# Mutations at the interface of a nanobody and a DUF7660 protein

The target was a DUF7660 domain-containing protein from Paenibacillus mucilaginosus, possibly a single domain of it. The binder was a 113-residue nanobody.

Target sequence: MNFPGNGQQVQSKEDFVRFLSELRINLSVHPAEWENRSLESYLEAMEAWLADSSADSSEPSWGTLAELLLAARIYE

Starting nanobody: EVQLVESGGGVVQPGGSLRLSCVASRINFRNAIMAWYRQTPGNQRDWLATIRNRGKTKYADSVKGRFTVSRDNAKNTVYLQMNSLRPEDTALYYCRDRIYGYWGQGTLVTVSS

Computed backbone of the complex, before any changes:
């Protein structure tokens, strides 16, 4: 399954709903690509990703939300 | 656009060593999760090694102890040090960004006597 690049192709609510569907399927089909499989570790990775993004002070967008969810699969 | 450019491939004798490099551009490399794969004709790309954003590494059993992945965040570069090379290591080697899924173009390693 191919995800959008840095999330730029996820621009609308409808895009994000489709992205979430694809993300769920990715977890089911390719669980080995996920290091953070518990809710706790996934949330912890989301926190770490956002905290480390010091250069990105722009407002949240559907694209940056998708990026966050992609990173949280494996970020530490 | 993100670009990943591998280099360092070549021809080496069995038992020899090579170091591959992958330079990434237009990416926040400090936060990247980078991996190496290889591919022989007619086969899927096989995962070899991953290095996470804080430097934690994982290796496929087939290369553990012989290959070492490392990163230099100042140079936006991930490395694969390959030691004790065998003919079965002959392949096209790719780096990959594991967060967004970008691939490089590959660099060829040939191990032959």
């Amino acid at each position: 399954m191919n995800f959008p690049g840095n999330g730029q192709q996820v621009q609308s609510k409808e895009d994000f709903v489709r992205f979430l569907s694809e993300l769920r399927i990715n977890l089911s089909v390719h669980p080995a690509e996920w290091e953070n499989r518990s809710l706790e570790s996934y949330l912890e990775a989301m926190e770490a990703w956002l905290a480390d993004s010091s250069a990105d002070s722009s407002e949240p967008s559907w694209g940056t939300l998708a990026e966050l969810l992609l990173a949280a699969r494996i970020y530490e | 656009e993100v670009q990943l450019v591998e280099s360092g491939g070549g021809v080496v004798q069995p038992g020899g060593s090579l170091r591959l490099s992958c330079v990434a551009s237009r990416i926040n490399f400090r936060n990247a999760i980078m991996a190496w794969y290889r591919q022989t004709p007619g086969n899927q790309r096989d995962w070899l090694a991953t290095i996470r954003n804080r430097g934690k590494t994982k290796y496929a059993d087939s290369v553990k102890g012989r290959f070492t992945v490392s990163r230099d965040n100042a140079k936006n570069t991930v490395y694969l040090q390959m030691n004790s090379l065998r003919p079965e290591d002959t392949a096209l080697y790719y780096c990959r960004d594991r967060i967004y899924g970008y691939w490089g173009q590959g660099t060829l390693v040939t191990v032959s006597s």

The target site comprised helical residues, including Trp49, Asp52, Glu67, Leu70, Ala71, Arg73 and Ile74, and loops around Phe3, Glu35 and the C-terminal Tyr75 and Glu76. Both chains are numbered sequentially, without an antibody numbering scheme.

Every structure was predicted, and every binding outcome was inferred from those predictions rather than measured. Each variant was made from and compared with the reference, meaning the best design up to that point. All mutations were in the nanobody.

## CDR2 and the target's C-terminus

Variant 1, N53V in CDR2, was predicted to bind more tightly than the starting design and became the reference. Asn53 had hydrogen-bonded to target Tyr75 and the Glu76 backbone, whereas valine packed against target Trp49. Nanobody Arg30 gained a salt bridge to target Asp56, while the bridges to target Glu35 were lost. The gain may therefore have reflected a rearranged interface as much as the new hydrophobic contact.

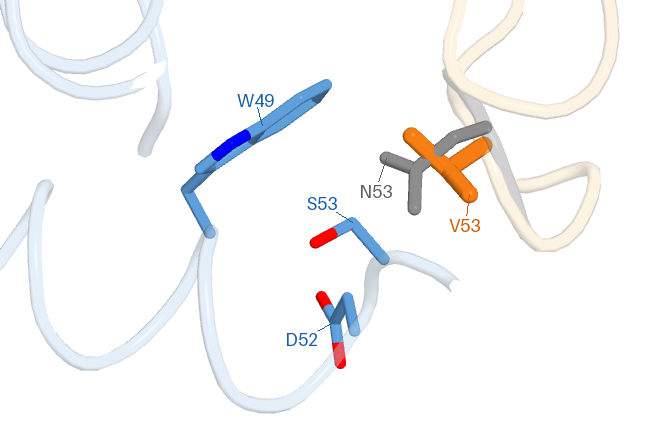
N53V near target Trp49, Asp52 and Ser53, with the old binder laid onto the new pose, the old side chain gray, the new one orange and target residues blue. These views use one predicted model apiece and draw its polar contacts as dashes; a bond that most other predictions lack is treated as absent in the text.

Variant 2 combined R52E in CDR2 with Y102E in CDR3, and computed binding was essentially unchanged, so the reference was retained. Residue 52 lay against target Tyr75 with either charge. Glu102 exchanged the tyrosine's hydrogen bonds to the backbone of target Phe3 and Gly5 for one to Asn2. Both positions appeared tolerant in this pose.

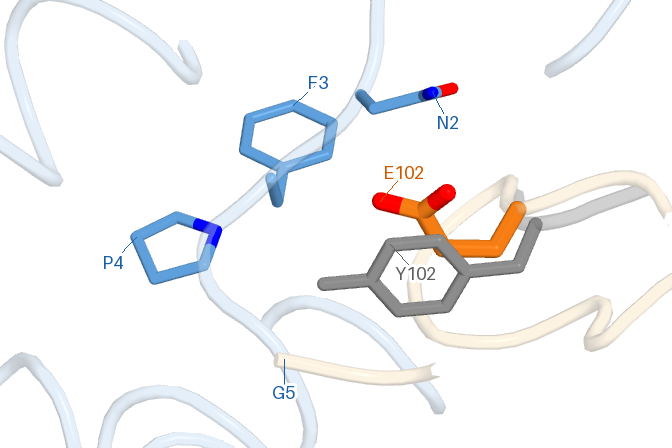
Y102E beside target Asn2, Phe3, Pro4 and Gly5.

## CDR3, CDR1 and the helical surface

With R54Y in CDR2 and I99L in CDR3, variant 3 was far less likely to bind, by the model. Arg54 had formed a salt bridge with target Asp52, and Ile99 had rested on target Trp49, Leu70 and Ala71. Tyrosine cannot supply that charge, and leucine branches differently, but the variant could not be placed reliably enough to show which mattered.

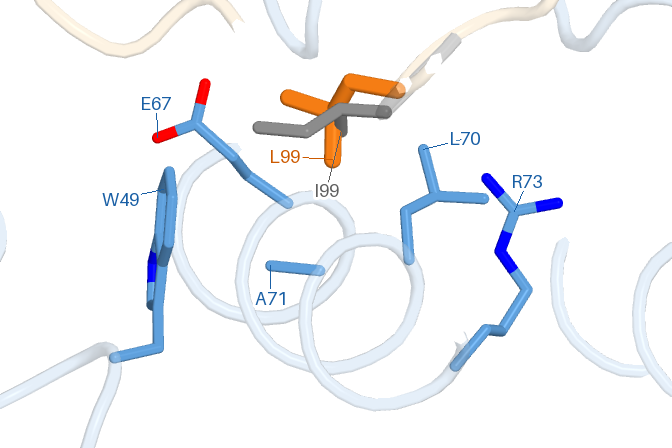
I99L with target Trp49, Glu67, Leu70, Ala71 and Arg73.

Computed binding fell sharply in variant 4, which carried only the CDR3 mutation Y100N. The tyrosine had packed against target Pro4, Gly5, Glu67 and Leu70 and hydrogen-bonded to Glu67. Asparagine kept only the main-chain hydrogen bond to target Phe3, suggesting that a short polar side chain could not span this surface.

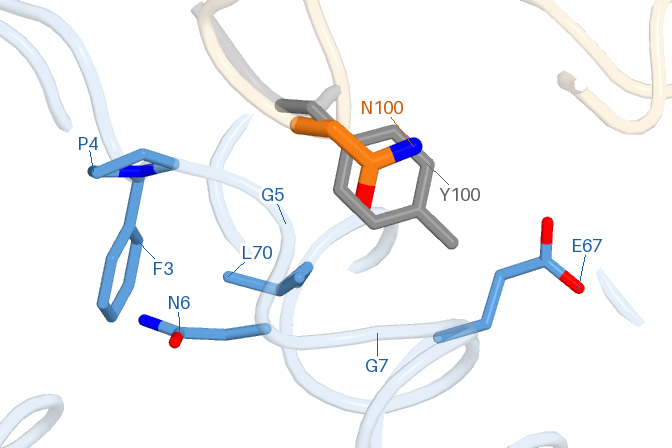
Y100N with target Phe3, Pro4, Gly5, Glu67 and Leu70.

Variant 5 paired R96H with I99L, both in CDR3, and its predicted affinity was lower. Residue 96 made no persistent target contact in either form. Leu99 kept the backbone hydrogen bond to target Arg73 but packed on Glu67 in place of Trp49. Leaving the indole ring was a plausible cost, although an indirect effect of His96 could not be excluded.

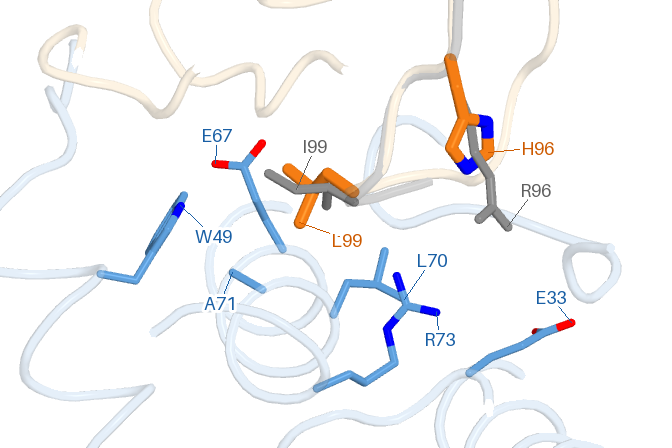
I99L and R96H with target Glu33, Trp49, Leu70, Ala71 and Arg73.

The CDR1 mutations N31W and I33Y made variant 6 much less likely to bind, by the model. Asn31 had hydrogen-bonded to the backbone of target Ser54, and Ile33 had packed against target Trp49, Ile74 and Tyr75. No dependable pose emerged, possibly because the bulky rings crowded a closely fitted surface.

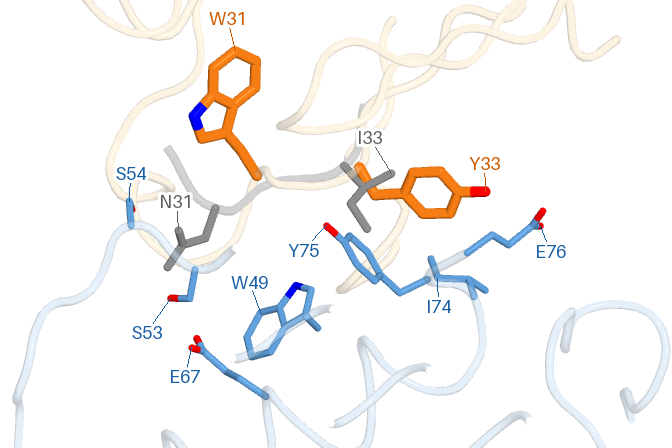
N31W and I33Y near target Trp49, Ser53, Ser54, Ile74 and Tyr75.

## Loop contacts around Tyr75 and Glu76

For variant 7, carrying R52F and K56R in CDR2, computed binding went up, and both mutations entered the reference. Phe52 packed on target Tyr75, as arginine had. Lys56 had lacked a stable contact, but Arg56 lay against target Glu76 and hydrogen-bonded to its backbone. The arginine's reach and hydrogen-bond donors probably suited this acidic terminus, though the comparison did not separate the mutations.

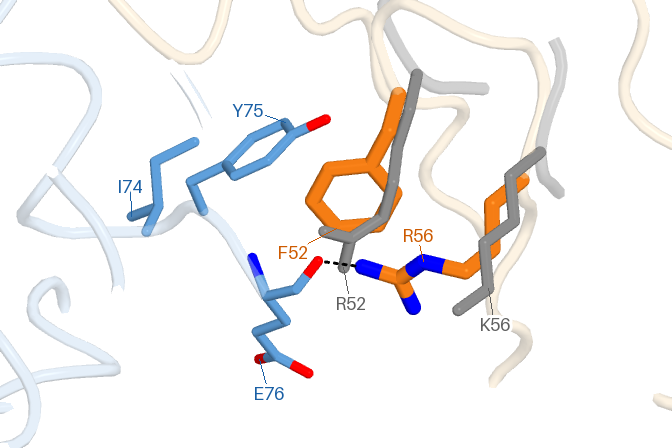
R52F and K56R beside target Ile74, Tyr75 and Glu76.

Variant 8, with R56L in CDR2 and Y100F in CDR3, was predicted to bind more weakly. Leu56 lost hold of target Glu76. Phe100 still packed on target Glu67 and Leu70, but it lacked the hydroxyl to bond with Glu67, and the main-chain bond to target Phe3 also disappeared. Either mutation could have contributed.

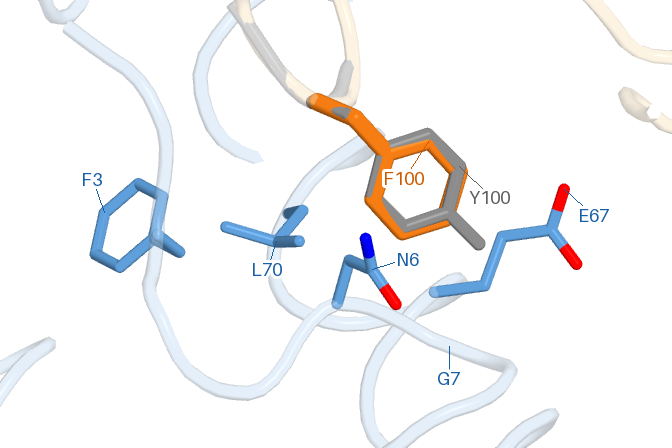
Y100F with target Phe3, Asn6, Glu67 and Leu70.

N31L in CDR1 lowered the predicted affinity of variant 9. Leucine packed against target Trp49, Asp52, Ser53 and Tyr75, but gave up the asparagine's hydrogen bond to the Ser54 backbone. Nanobody Arg56 also lost its bond to the target Glu76 backbone, while gaining a salt bridge to Glu35. Broader packing apparently did not compensate for the altered polar contacts.

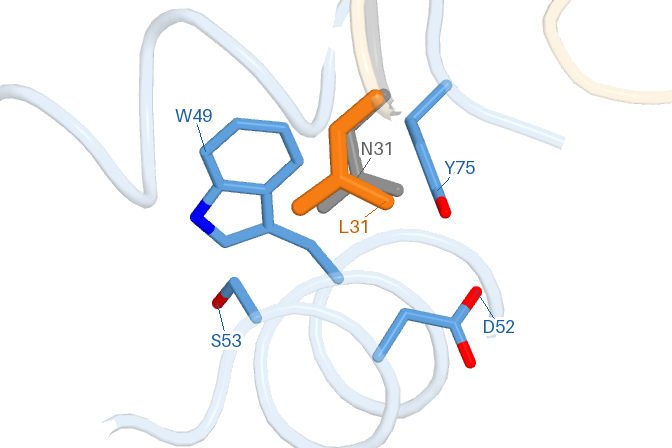
N31L near target Trp49, Asp52, Ser53 and Tyr75, with the old binder laid onto the new pose.

Variant 10 carried R56L alone, and computed binding went down. Leucine only grazed target Glu76 and could not donate the arginine's hydrogen bond. This supported a role for Arg56, and meant that the decline in variant 8 need not have come from Y100F.

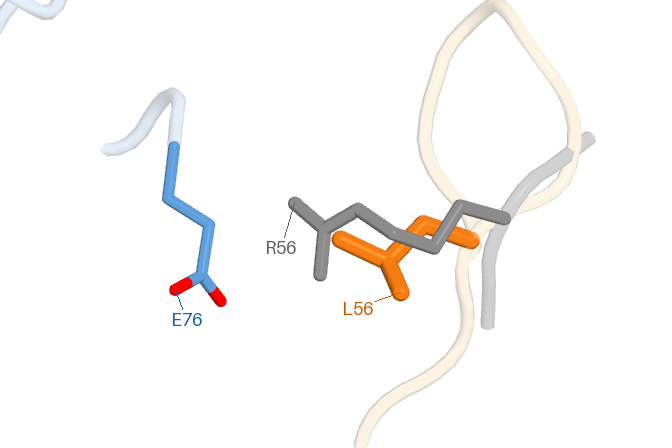
R56L beside target Glu76.

## CDR3 and neighbouring CDR2 positions

Predicted affinity held steady with the CDR3 mutation R98L in variant 11, which was not carried forward. Like arginine, leucine packed on target Ile74 and hydrogen-bonded through its backbone to Arg73. The position seemed to need its main chain and some aliphatic surface more than its charge.

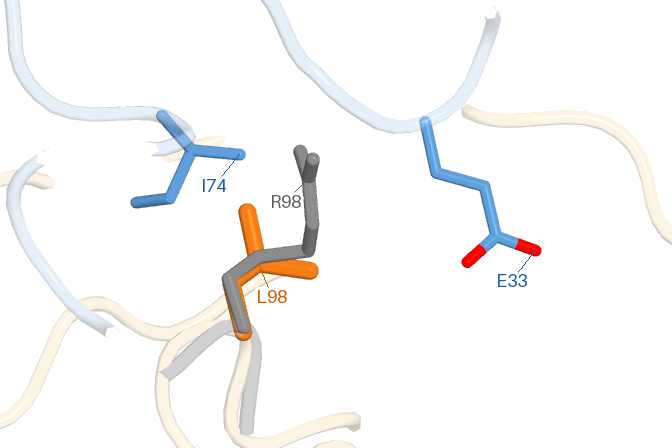
R98L near target Glu33 and Ile74.

Variant 12 introduced I99V and Y100R in CDR3 and was predicted to bind far more weakly. The shorter Val99 lost target Leu70 and the backbone bond to Arg73. Arg100 formed a salt bridge with target Glu67 but lost the tyrosine's packing and its main-chain bond to Phe3. Charge pairing apparently could not make up for the combined loss of fit.

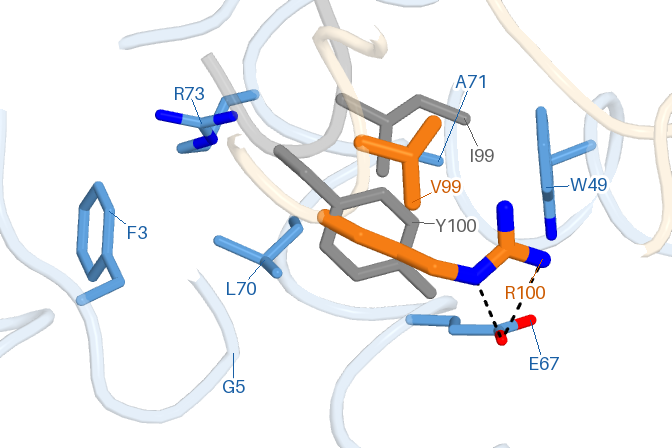
Y100R and I99V with target Phe3, Trp49, Glu67, Leu70, Ala71 and Arg73.

A large drop in computed binding followed R98K and Y100M, the CDR3 mutations of variant 13. Lys98 preserved the arginine's contacts. Met100 still touched target Leu70, but it lost Glu67, and its main-chain bond moved from target Phe3 to Gly5. Given the tolerance seen at position 98, removal of the tyrosine was the likelier cause.

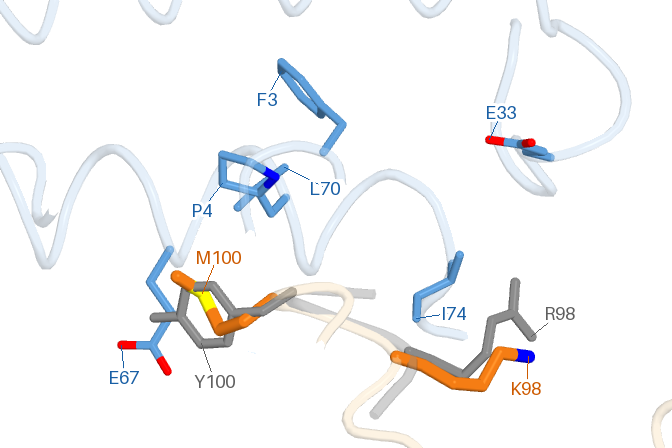
Y100M and R98K with target Phe3, Glu33, Glu67, Leu70 and Ile74.

Variant 14, combining V53F in CDR2 and Y102L in CDR3, was less likely to bind, by the model. Val53 had touched target Asp52 in the reference, and phenylalanine extended this contact to Ser53 and Tyr75. Leu102 stayed against target Asn2 but lost its backbone hydrogen bond. Nanobody Asn31, Ile33 and Arg56 also lost contacts, so the larger ring may have displaced its neighbours.

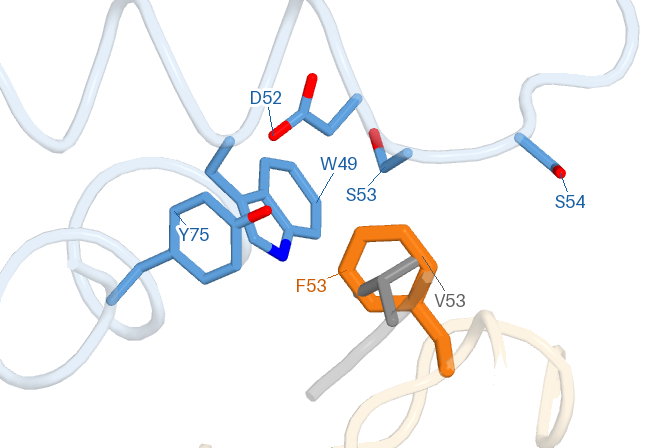
V53F near target Trp49, Asp52, Ser53 and Tyr75.

R54K in CDR2 and R98E in CDR3 left computed binding about level in variant 15, and neither was kept. Lys54 added a salt bridge to the existing contact with target Asp52, while Glu98 retained the contacts with target Arg73 and Ile74. Unless opposing effects cancelled, position 98 tolerated even charge reversal.

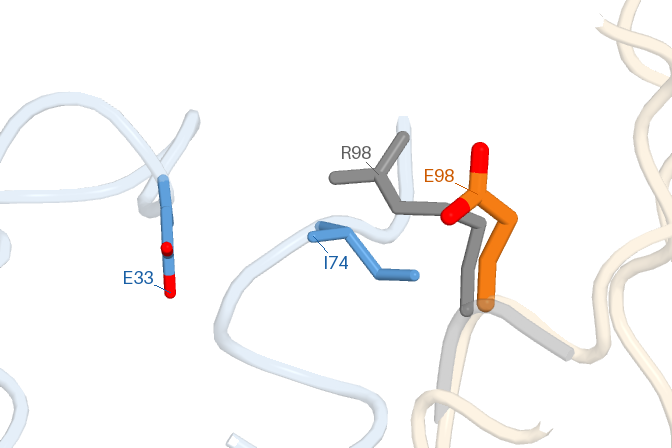
R98E near target Glu33 and Ile74.

## The surfaces around Ile74 and Glu35

Variant 16 carried I33V in CDR1 and V53N in CDR2; its predicted affinity was higher, and it became the reference. The pose shifted, with Val33 keeping target Ile74 but releasing Tyr75. The restored Asn53 left target Asp52 and hydrogen-bonded to Tyr75 and the Glu76 backbone, and nanobody Asn31 also bonded to Tyr75. Since valine had been favored in variant 1, the preference at position 53 probably depended on its neighbours, which now included Val33, Phe52 and Arg56.

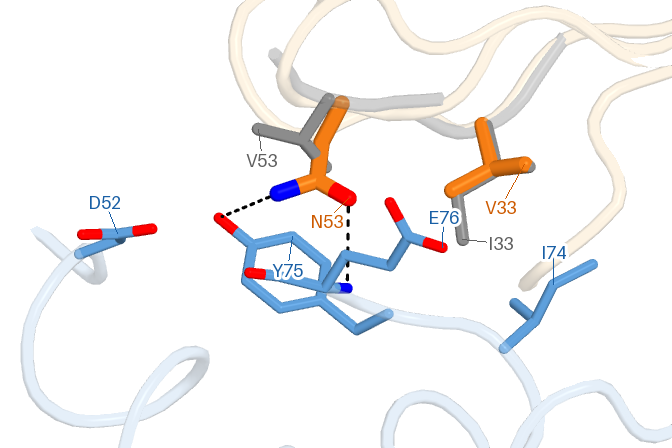
V53N and I33V near target Asp52, Ile74, Tyr75 and Glu76, with the old binder laid onto the new pose.

With F52R in CDR2 and G101P in CDR3, variant 17 showed much lower predicted affinity. Phe52 had packed on target Glu35, Ile74 and Glu76. In a shifted pose, Arg52 gained a salt bridge to Glu76, and Pro101 touched target Gly5, whereas glycine had only brushed Asn2. Nanobody Arg56 lost its bridge to target Glu35, and Ile99 its backbone bond to Arg73. Proline may have distorted CDR3, but its effect was not isolated.

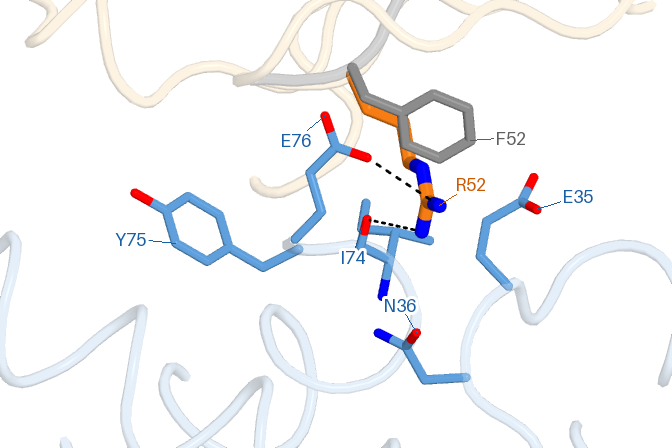
F52R with target Glu35, Ile74, Tyr75 and Glu76.

Computed binding went down for variant 18, which joined K58N in CDR2 to G101Y in CDR3. The shorter, neutral Asn58 lost the lysine's salt bridge to target Glu35. Tyr101 gained packing on target Phe3 and Arg73 and a hydrogen bond to the latter. The lost charge pair, or the loss of glycine's flexibility, may have outweighed these additions.

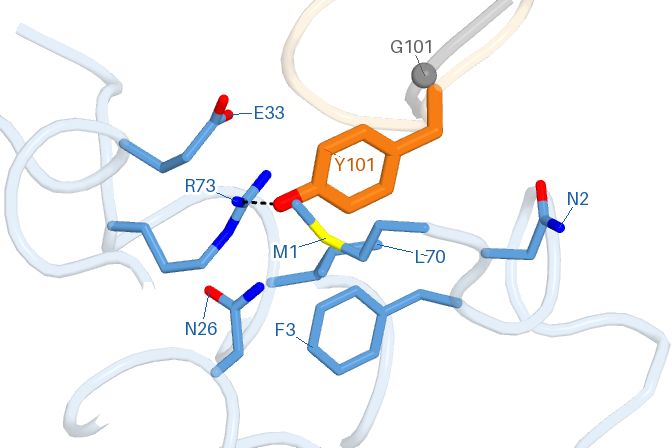
G101Y near target Asn2, Phe3, Leu70 and Arg73.

Variant 19, V33T in CDR1, was predicted to bind more weakly. Both side chains packed on target Ile74, so the contacts alone did not explain the result. Threonine resembles valine in shape, but its hydroxyl may have been unfavorable against a hydrophobic partner.

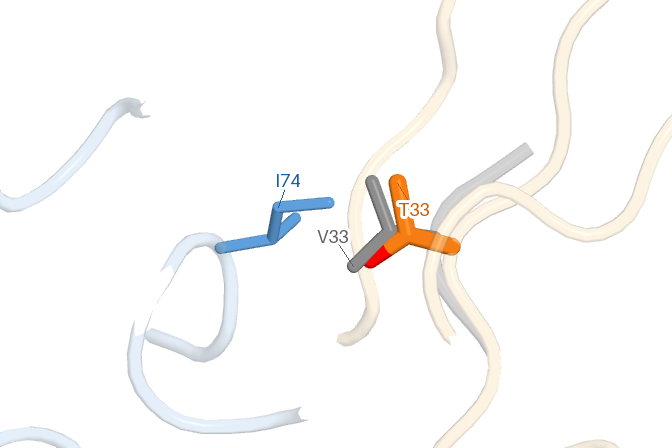
V33T beside target Ile74.

## The complex and the target's preferences

Variant 16 was the best design overall, with a confidently modelled interface and far higher predicted affinity than the start. It differed from the starting nanobody by I33V, R52F and K56R.

Final nanobody: EVQLVESGGGVVQPGGSLRLSCVASRINFRNAVMAWYRQTPGNQRDWLATIFNRGRTKYADSVKGRFTVSRDNAKNTVYLQMNSLRPEDTALYYCRDRIYGYWGQGTLVTVSS

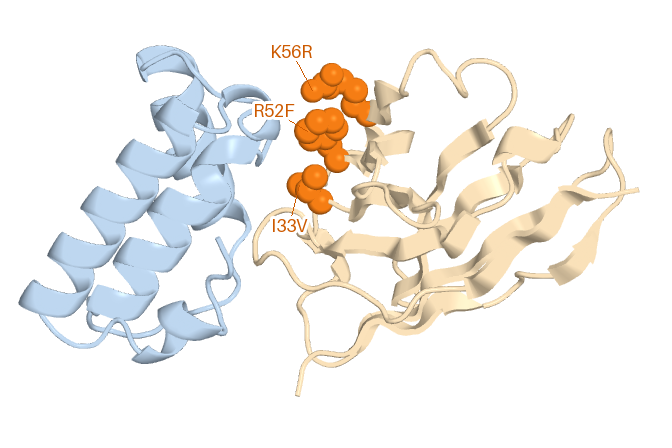
The whole final complex, with the target pale blue, the binder pale orange and side chains that differ from the start as orange spheres.

The predictions favored a CDR3 with isoleucine at position 99 against target Trp49 and Ala71, and tyrosine at 100 packing on Phe3 and hydrogen-bonding to Glu67. Main-chain bonds to target Arg73 and Phe3 accompanied this fit. Around target Ile74, they favored a small hydrophobic residue at nanobody position 33, together with phenylalanine at 52. Asparagines at 31 and 53 supplied hydrogen bonds to target Tyr75, although the choice at 53 depended on context. Long basic side chains at 56 and 58 complemented target Glu35 and Glu76, while position 98 was permissive.

The predictions disfavored shortening Tyr100, placing leucine at 31 or 56, and making position 33 polar. Combinations that altered Ile99, replaced Gly101 or put bulky rings in CDR1 were also predicted to bind more weakly, though their individual mutations were not isolated.